Interviewer: How does a nanobody grip a surface where oily helix side chains lie among charges and exposed loop backbone? Our target is an ArsR family transcriptional regulator from Rudaea sp.

Target: MPYRRGRILALLKVSNENGMSGPLLRTTLQGFGYKCDADTFAIDIDWLSRHGLLRSRDVGGIEMTTLTQRGRDVVTGNLEIPGVKLIED

Starting nanobody: QVQLVESGGGLVQAGGSLRLSCAASGRTFSLYSVGWFRQAPGKERESVAAIKLRKDGTHYADSVKGRFTISRDNSKNTVYLQMNSLKPEDTAVYYCAALARDPGNPKALNLYWGQGTQVTVSS

In silico complex, binder last:
């Protein structure tokens, strides 16, 4: 879903240089009412990674996600990518 | 840009009540949503409740429905979590978190976390 992908990137924008764990990122989306099962979340993370918008790495057995420069350009509005939409009212 | 400070935690007996507060400061006009999360020792952080500040809407985890109520006071830029009928399983550090519009891109939301407040429910 394009808006879920946009939310994922936006949340990573403020997570600083160390990124955010996948489990925490998913829990945060759900907590604010953006329901997302684990399989759907994994599909969106994989999609964003394959398109160079985030990097996913295993750090001590925990998936850690960090925003790439390309991903940052999307969140700041400097790049538009089909398949990613930022939040709308 | 937005700072969040939790308060109201403490020790309470099972069946008791506590009211947590999340006071927001900074660019509070940009706030979109506030939520409560909690983390017990050895467990992953989980969602508890959330409230939308620009529309009507609240969300509750199944484990707290009927016992916890989230509310807000816009005049104080404060969100509350009323916790009734507390159980030992509710023991955790409670965090508030906020989604706020990014000043450089109003279509983007930024996430901010508070420092946490301890809630301990004794049997």
């Amino acid at each position: 879903m394009p808006y879920r992908r946009g939310r994922i990137l936006a949340l990573l924008k403020v997570s600083n240089e160390n990124g955010m764990s996948g489990p925490l990122l998913r829990t945060t989306l759900q907590g604010f009412g953006y329901k997302c099962d684990a399989d759907t979340f994994a599909i969106d993370i994989d999609w964003l990674s394959r398109h160079g918008l985030l990097r996913s790495r295993d750090v001590g057995g925990i998936e850690m996600t960090t925003l790439t420069q390309r991903g940052r350009d999307v969140v700041t509005g400097n790049l538009e990518i089909p398949g990613v939409k930022l939040i709308e009212d | 840009q937005v700072q969040l400070v939790e308060s109201g935690g403490g020790l309470v007996q099972a069946g008791g009540s506590l009211r947590l507060s999340c006071a927001a400061s900074g660019r509070t006009f940009s706030l979109y949503s506030v939520g409560w999360f909690r983390q017990a020792p050895g467990k992953e952080r989980e969602s508890v409740a959330a409230i939308k500040l620009r529309k009507d809407g609240t969300h509750y985890a199944d484990s707290v429905k009927g016992r916890f109520t989230i509310s807000r006071d816009n005049s104080k830029n404060t969100v509350y979590l009323q916790m009734n009928s507390l159980k030992p399983e509710d023991t955790a550090v409670y965090y508030c978190a906020a989604l706020a519009r990014d000043p450089g891109n109003p279509k983007a939301l930024n996430l901010y976390w508070g420092q946490g407040t301890q809630v301990t429910v004794s049997s």

Designer: It has to cover the oily parts while leaving polar groups a partner or water. All structures and outcomes here are computed, not measured. Numbering is sequential along each chain, without an antibody scheme.

Interviewer: After the mutation Ala108 to Gly in CDR3, how does the binder compare with the start?

Designer: It is predicted to bind worse. Either residue only grazes target Val75 and Ile87, but binder Lys107 loses its backbone hydrogen bond to Ile87. Glycine may make the loop too flexible.

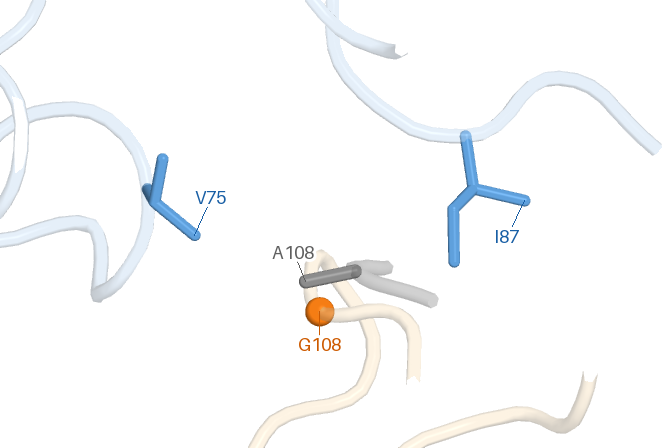
Ala108 to Gly near target Val75 and Ile87, with the old side chain gray, the new orange and the target blue. These views use one predicted model apiece and draw its polar contacts as dashes; the description keeps to bonds found in a majority of the models.

Interviewer: Does Asn110 to Arg, also in CDR3, bind less well than the running best?

Designer: Yes, in the prediction. Asparagine rests against target Val14, while the arginine variant has no reliable placement. Its positive charge may sit poorly near target Lys13.

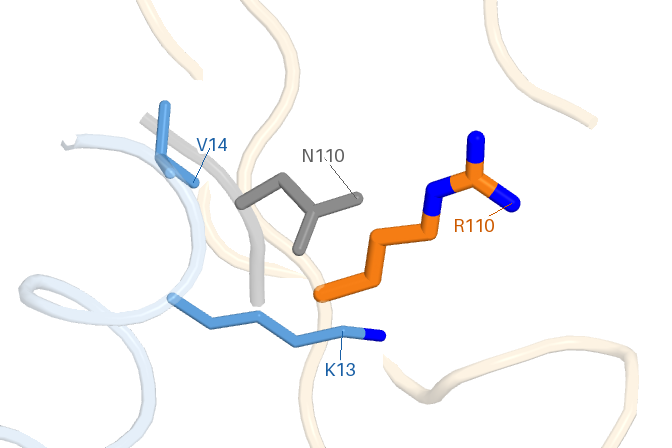
Asn110 to Arg, with target Lys13 and Val14.

Interviewer: Tighter or looser after Ser33 to Ile in CDR1?

Designer: Looser, as modelled. Both touch target Phe32, but binder Ala97 loses that ring and binder Asn105 loses its hydrogen bond to target Val75. Despite new contacts elsewhere, the branched side chain may crowd the fit.

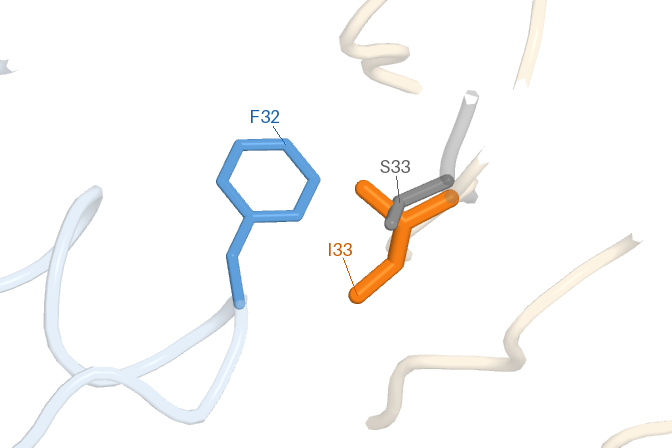
Ser33 to Ile beside target Phe32.

Interviewer: Better, worse or a tie for Ala108 to Ile?

Designer: Predicted better, making it the running best. Isoleucine reaches target Thr76, plausibly filling space that alanine leaves open. Binder Tyr32 and Ser33 gain hydrogen bonds to the backbone of target Glu88 and Phe32, respectively, though binder Asp102 loses its salt bridge to target Lys13.

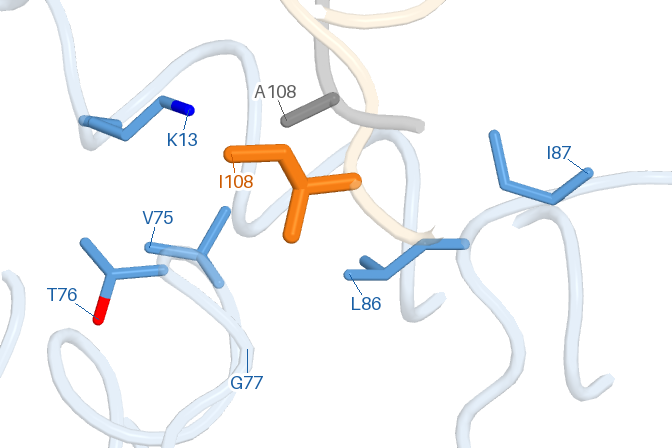
Ala108 to Ile among target Val75, Thr76, Leu86 and Ile87.

Interviewer: What happens to affinity with Ser33 to Ile, Ala97 to His and Asn105 to Val?

Designer: Predicted affinity falls sharply, with no dependable pose. Binder Ser33 and Ala97 both meet target Phe32 beforehand, so I suspect crowding, but no single mutation can take the blame.

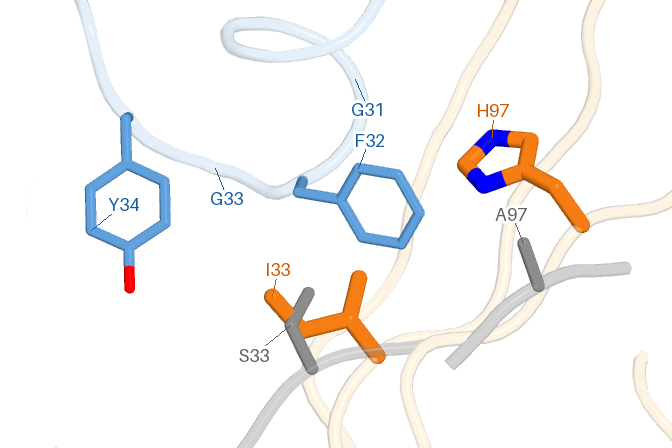
Ser33 to Ile and Ala97 to His around target Phe32.

Interviewer: What is expected from Leu53 to Trp, Arg54 to Ser and Ile108 to Ala?

Designer: Likely comparable binding, so the running best stays. The CDR2 positions, 53 and 54, make no lasting target contact either way. Alanine gives up target Thr76, and the contacts don't explain why that costs so little here.

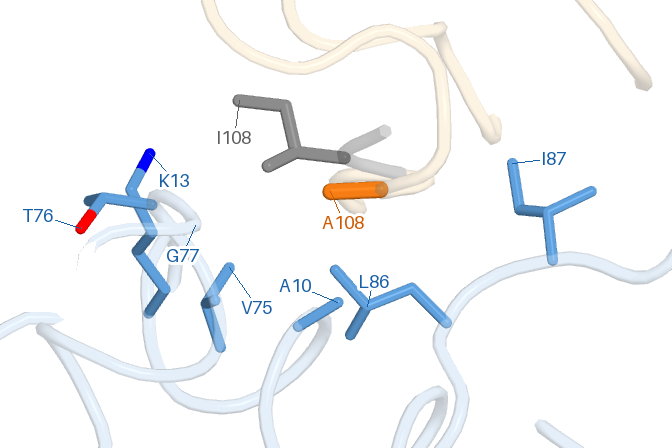
Ile108 to Ala near target Val75, Thr76, Leu86 and Ile87.

Interviewer: How does Tyr32 to Ile in CDR1 compare?

Designer: It is modelled to bind worse. Tyrosine lies against target Ile87 and Glu88 and hydrogen-bonds to the latter's backbone. Isoleucine keeps none of this, probably lacking both the reach and the hydroxyl.

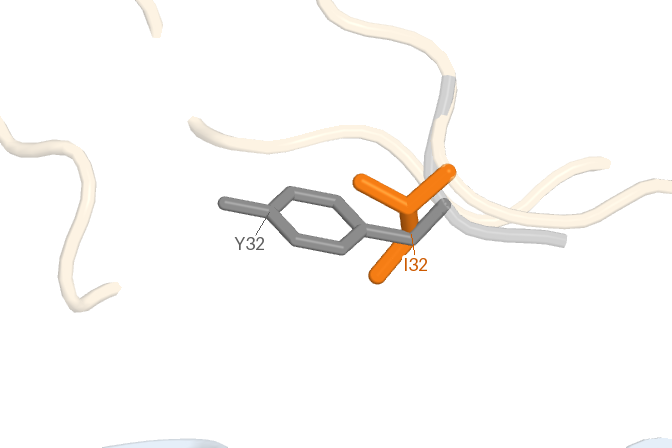
Tyr32 to Ile, with the old binder laid onto the new pose and no target residue close enough to draw.

Interviewer: Does Gly35 to Asp bind less well?

Designer: Yes, far less well by prediction, with no trustworthy pose. This CDR1 glycine skims target Gly31 and Phe32, where aspartate would probably bury an unpaired charge in a cramped space.

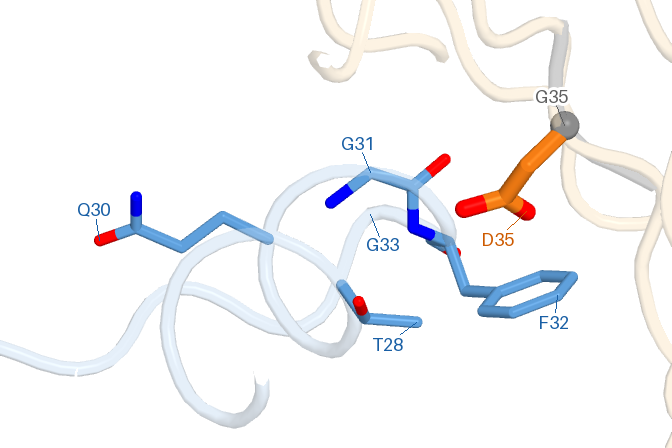
Gly35 to Asp, laid onto the earlier pose near target Gly31 and Phe32.

Interviewer: Tighter or looser after Leu111 to Phe in CDR3?

Designer: Tighter, as computed, and it becomes the running best. Leucine touches target Leu11, Val14 and Phe32. The ring gives up Val14 but adds Ala10 and Leu29, apparently suiting this hydrophobic patch between helices.

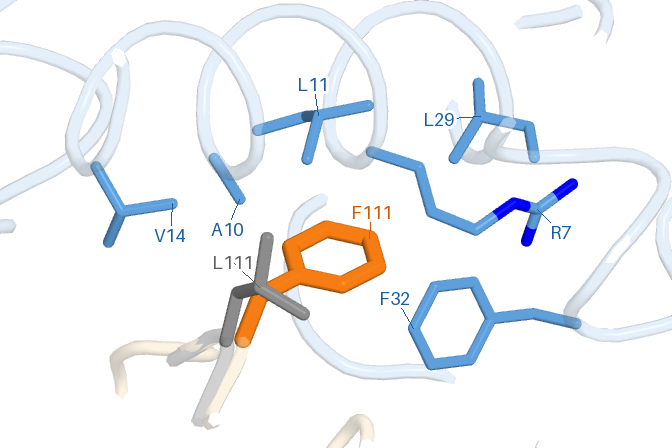
Leu111 to Phe among target Ala10, Leu11, Val14, Leu29 and Phe32.

Interviewer: Better, worse or a tie for Phe29 to Ser, His59 to Arg and Gly104 to Tyr?

Designer: Predicted far worse. Arg59, in CDR2, gains a hydrogen bond to target Gly31's backbone, but binder Tyr32 and Ser33 lose theirs to the target. Positions 29 and 104 stay clear of the target, though mutating them might reshape the loops.

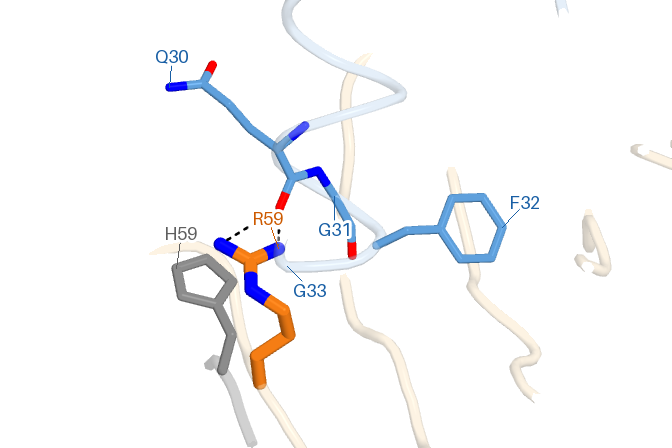
His59 to Arg beside target Gln30, Gly31 and Gly33.

Interviewer: And affinity with Arg101 to Val, Lys107 to Met and Leu109 to Tyr?

Designer: Predicted affinity drops steeply. Position 101 loses target Ile87, and 107 remains peripheral. Position 109 keeps Ile87 but loses target Arg7 and Leu86. Together, these mutations seem to loosen CDR3's hold on the target's tail.

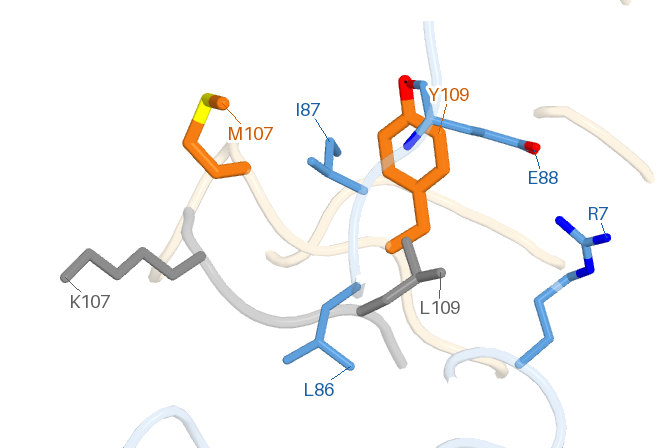
Leu109 to Tyr and Lys107 to Met near target Arg7, Leu86 and Ile87.

Interviewer: What is expected from Tyr32 to Phe, Gly35 to Ala and Asn110 to Ile?

Designer: Likely much weaker binding. Position 32 loses its hydrogen bond to target Glu88, and 110 loses its own to target Lys13. Ala35 now touches target Phe32, but added hydrophobic contact apparently doesn't repay the polar losses.

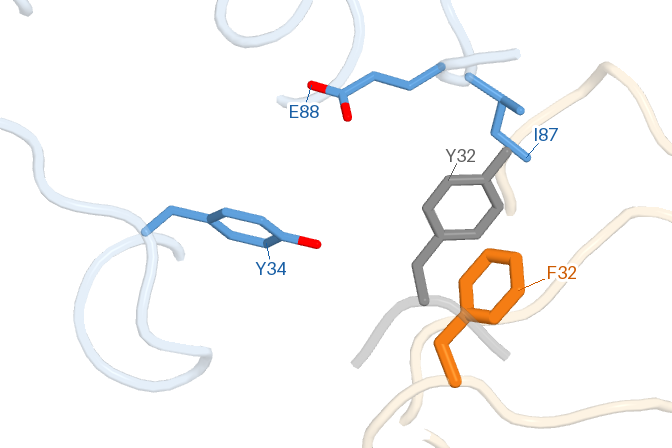
Tyr32 to Phe near target Tyr34, Ile87 and Glu88.

Interviewer: How does the variant with Ile108 to Val, Asn110 to Asp and Phe111 to Arg compare?

Designer: It is predicted to bind far worse, and its placement is uncertain. Arginine in the oily patch around target Leu11 is my main suspect, though the other mutations may contribute.

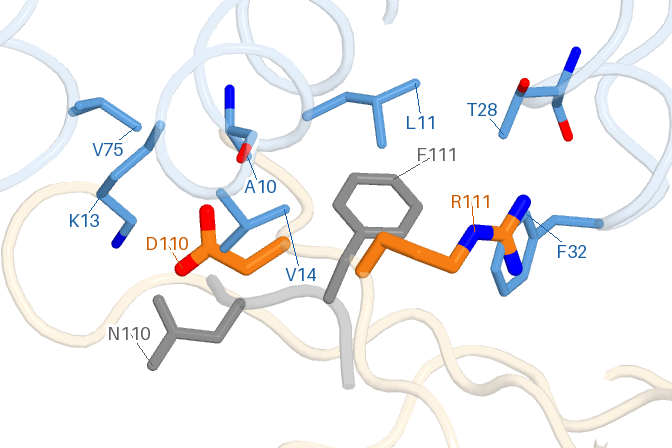
Phe111 to Arg and Asn110 to Asp, laid onto the earlier pose near target Leu11, Lys13 and Phe32.

Interviewer: Does the variant with Gly35 to Leu, Leu99 to Arg and Ile108 to Leu bind less well?

Designer: Yes, the model puts it far behind, without a convincing pose. Leu35 may crowd target Phe32, while Arg99 would bring positive charge toward target Arg7, which binder Leu99 contacts.

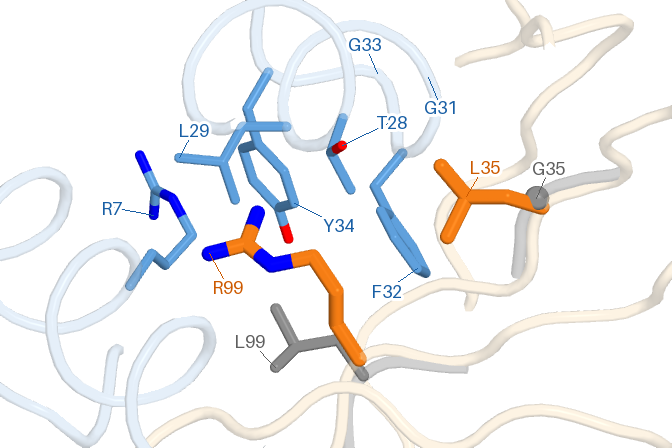
Leu99 to Arg and Gly35 to Leu, laid onto the earlier pose near target Arg7, Phe32 and Tyr34.

Interviewer: Tighter or looser after Asp56 to Gly, His59 to Arg and Phe111 to Leu?

Designer: Predicted tighter, and all three are carried forward. The pose shifts: Leu111 meets target Leu11, Met20 and Thr28, Arg59 lies against target Gly33, and position 56 stays out of contact. Framework Phe37 and Arg45 regain the target's helix, while binder Tyr32 and Ser33 lose their hydrogen bonds. Phenylalanine wins at 111 earlier and Arg59 also appears in a losing variant, so the credit goes to the combination.

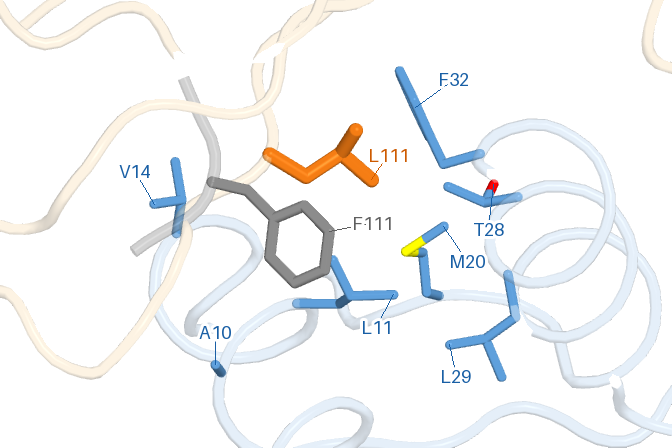
Phe111 to Leu among target Leu11, Met20, Thr28 and Phe32.

Interviewer: Better, worse or a tie for Leu111 to Gln?

Designer: Far worse in the prediction, with no credible pose. Glutamine is roughly leucine's size, so the likely trouble is burying a polar amide against target Leu11 and Met20.

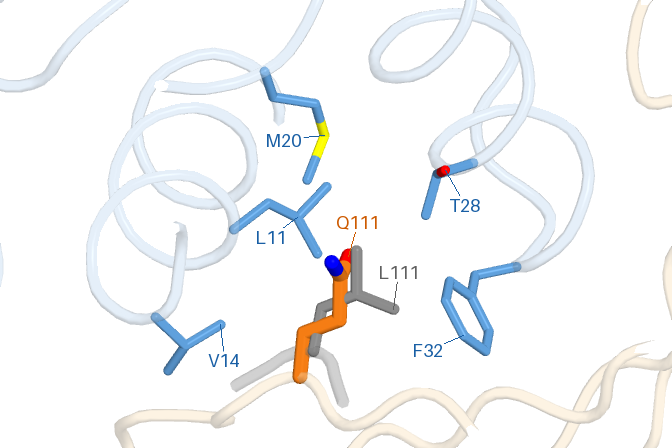
Leu111 to Gln near target Leu11, Met20 and Thr28.

Interviewer: What happens to affinity with Ser33 to Leu, Gly35 to Leu and Leu99 to Met?

Designer: Predicted affinity falls heavily, and the pose is unresolved. All three positions border target Phe32, so together they probably overfill the space around its ring.

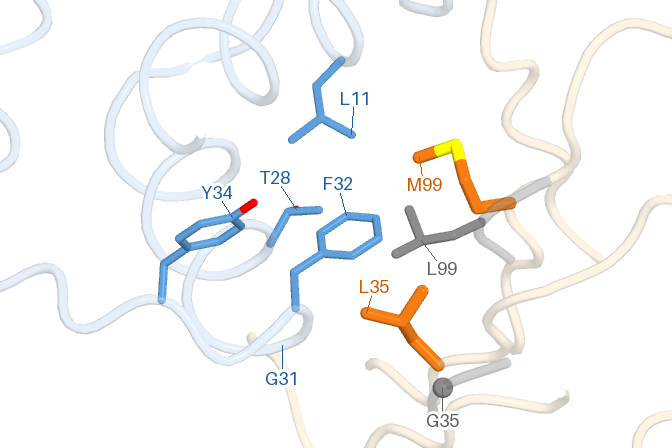
Leu99 to Met and Gly35 to Leu around target Phe32.

Interviewer: Which design comes out best overall?

Designer: The one carrying Asp56 to Gly, His59 to Arg and Ala108 to Ile. It is predicted to bind far better than the start, with a confidently modelled interface.

Final nanobody: QVQLVESGGGLVQAGGSLRLSCAASGRTFSLYSVGWFRQAPGKERESVAAIKLRKGGTRYADSVKGRFTISRDNSKNTVYLQMNSLKPEDTAVYYCAALARDPGNPKILNLYWGQGTQVTVSS

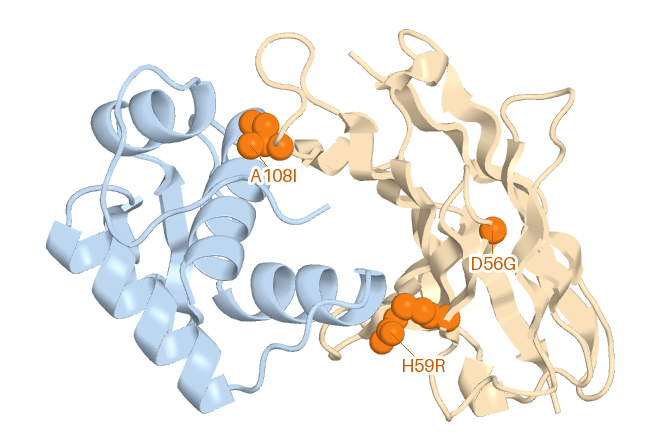
The final complex, with the target pale blue, the binder pale orange and side chains differing from the start as orange spheres.

Interviewer: So what does this target want from a binder?

Designer: The predictions favor room for target Phe32, surrounded by small binder residues at 33, 35, 50 and 97, alongside Phe37 and Leu99. They favor hydrophobic leucine or phenylalanine at binder 111 against target Leu11 and, less firmly, isoleucine at 108, which ends up against target Ala10, Val75 and Leu86. Framework Arg45 and Trp113 cover target Leu24. At the rim, binder Asp102 pairs with target Lys13, Asn105 hydrogen-bonds to target Val75's backbone, and Asn110 rests on target Val14.

They disfavor extra bulk around target Phe32, polar or charged side chains at binder 35 and 111, glycine at 108, arginine at 110, and isoleucine in place of binder Tyr32.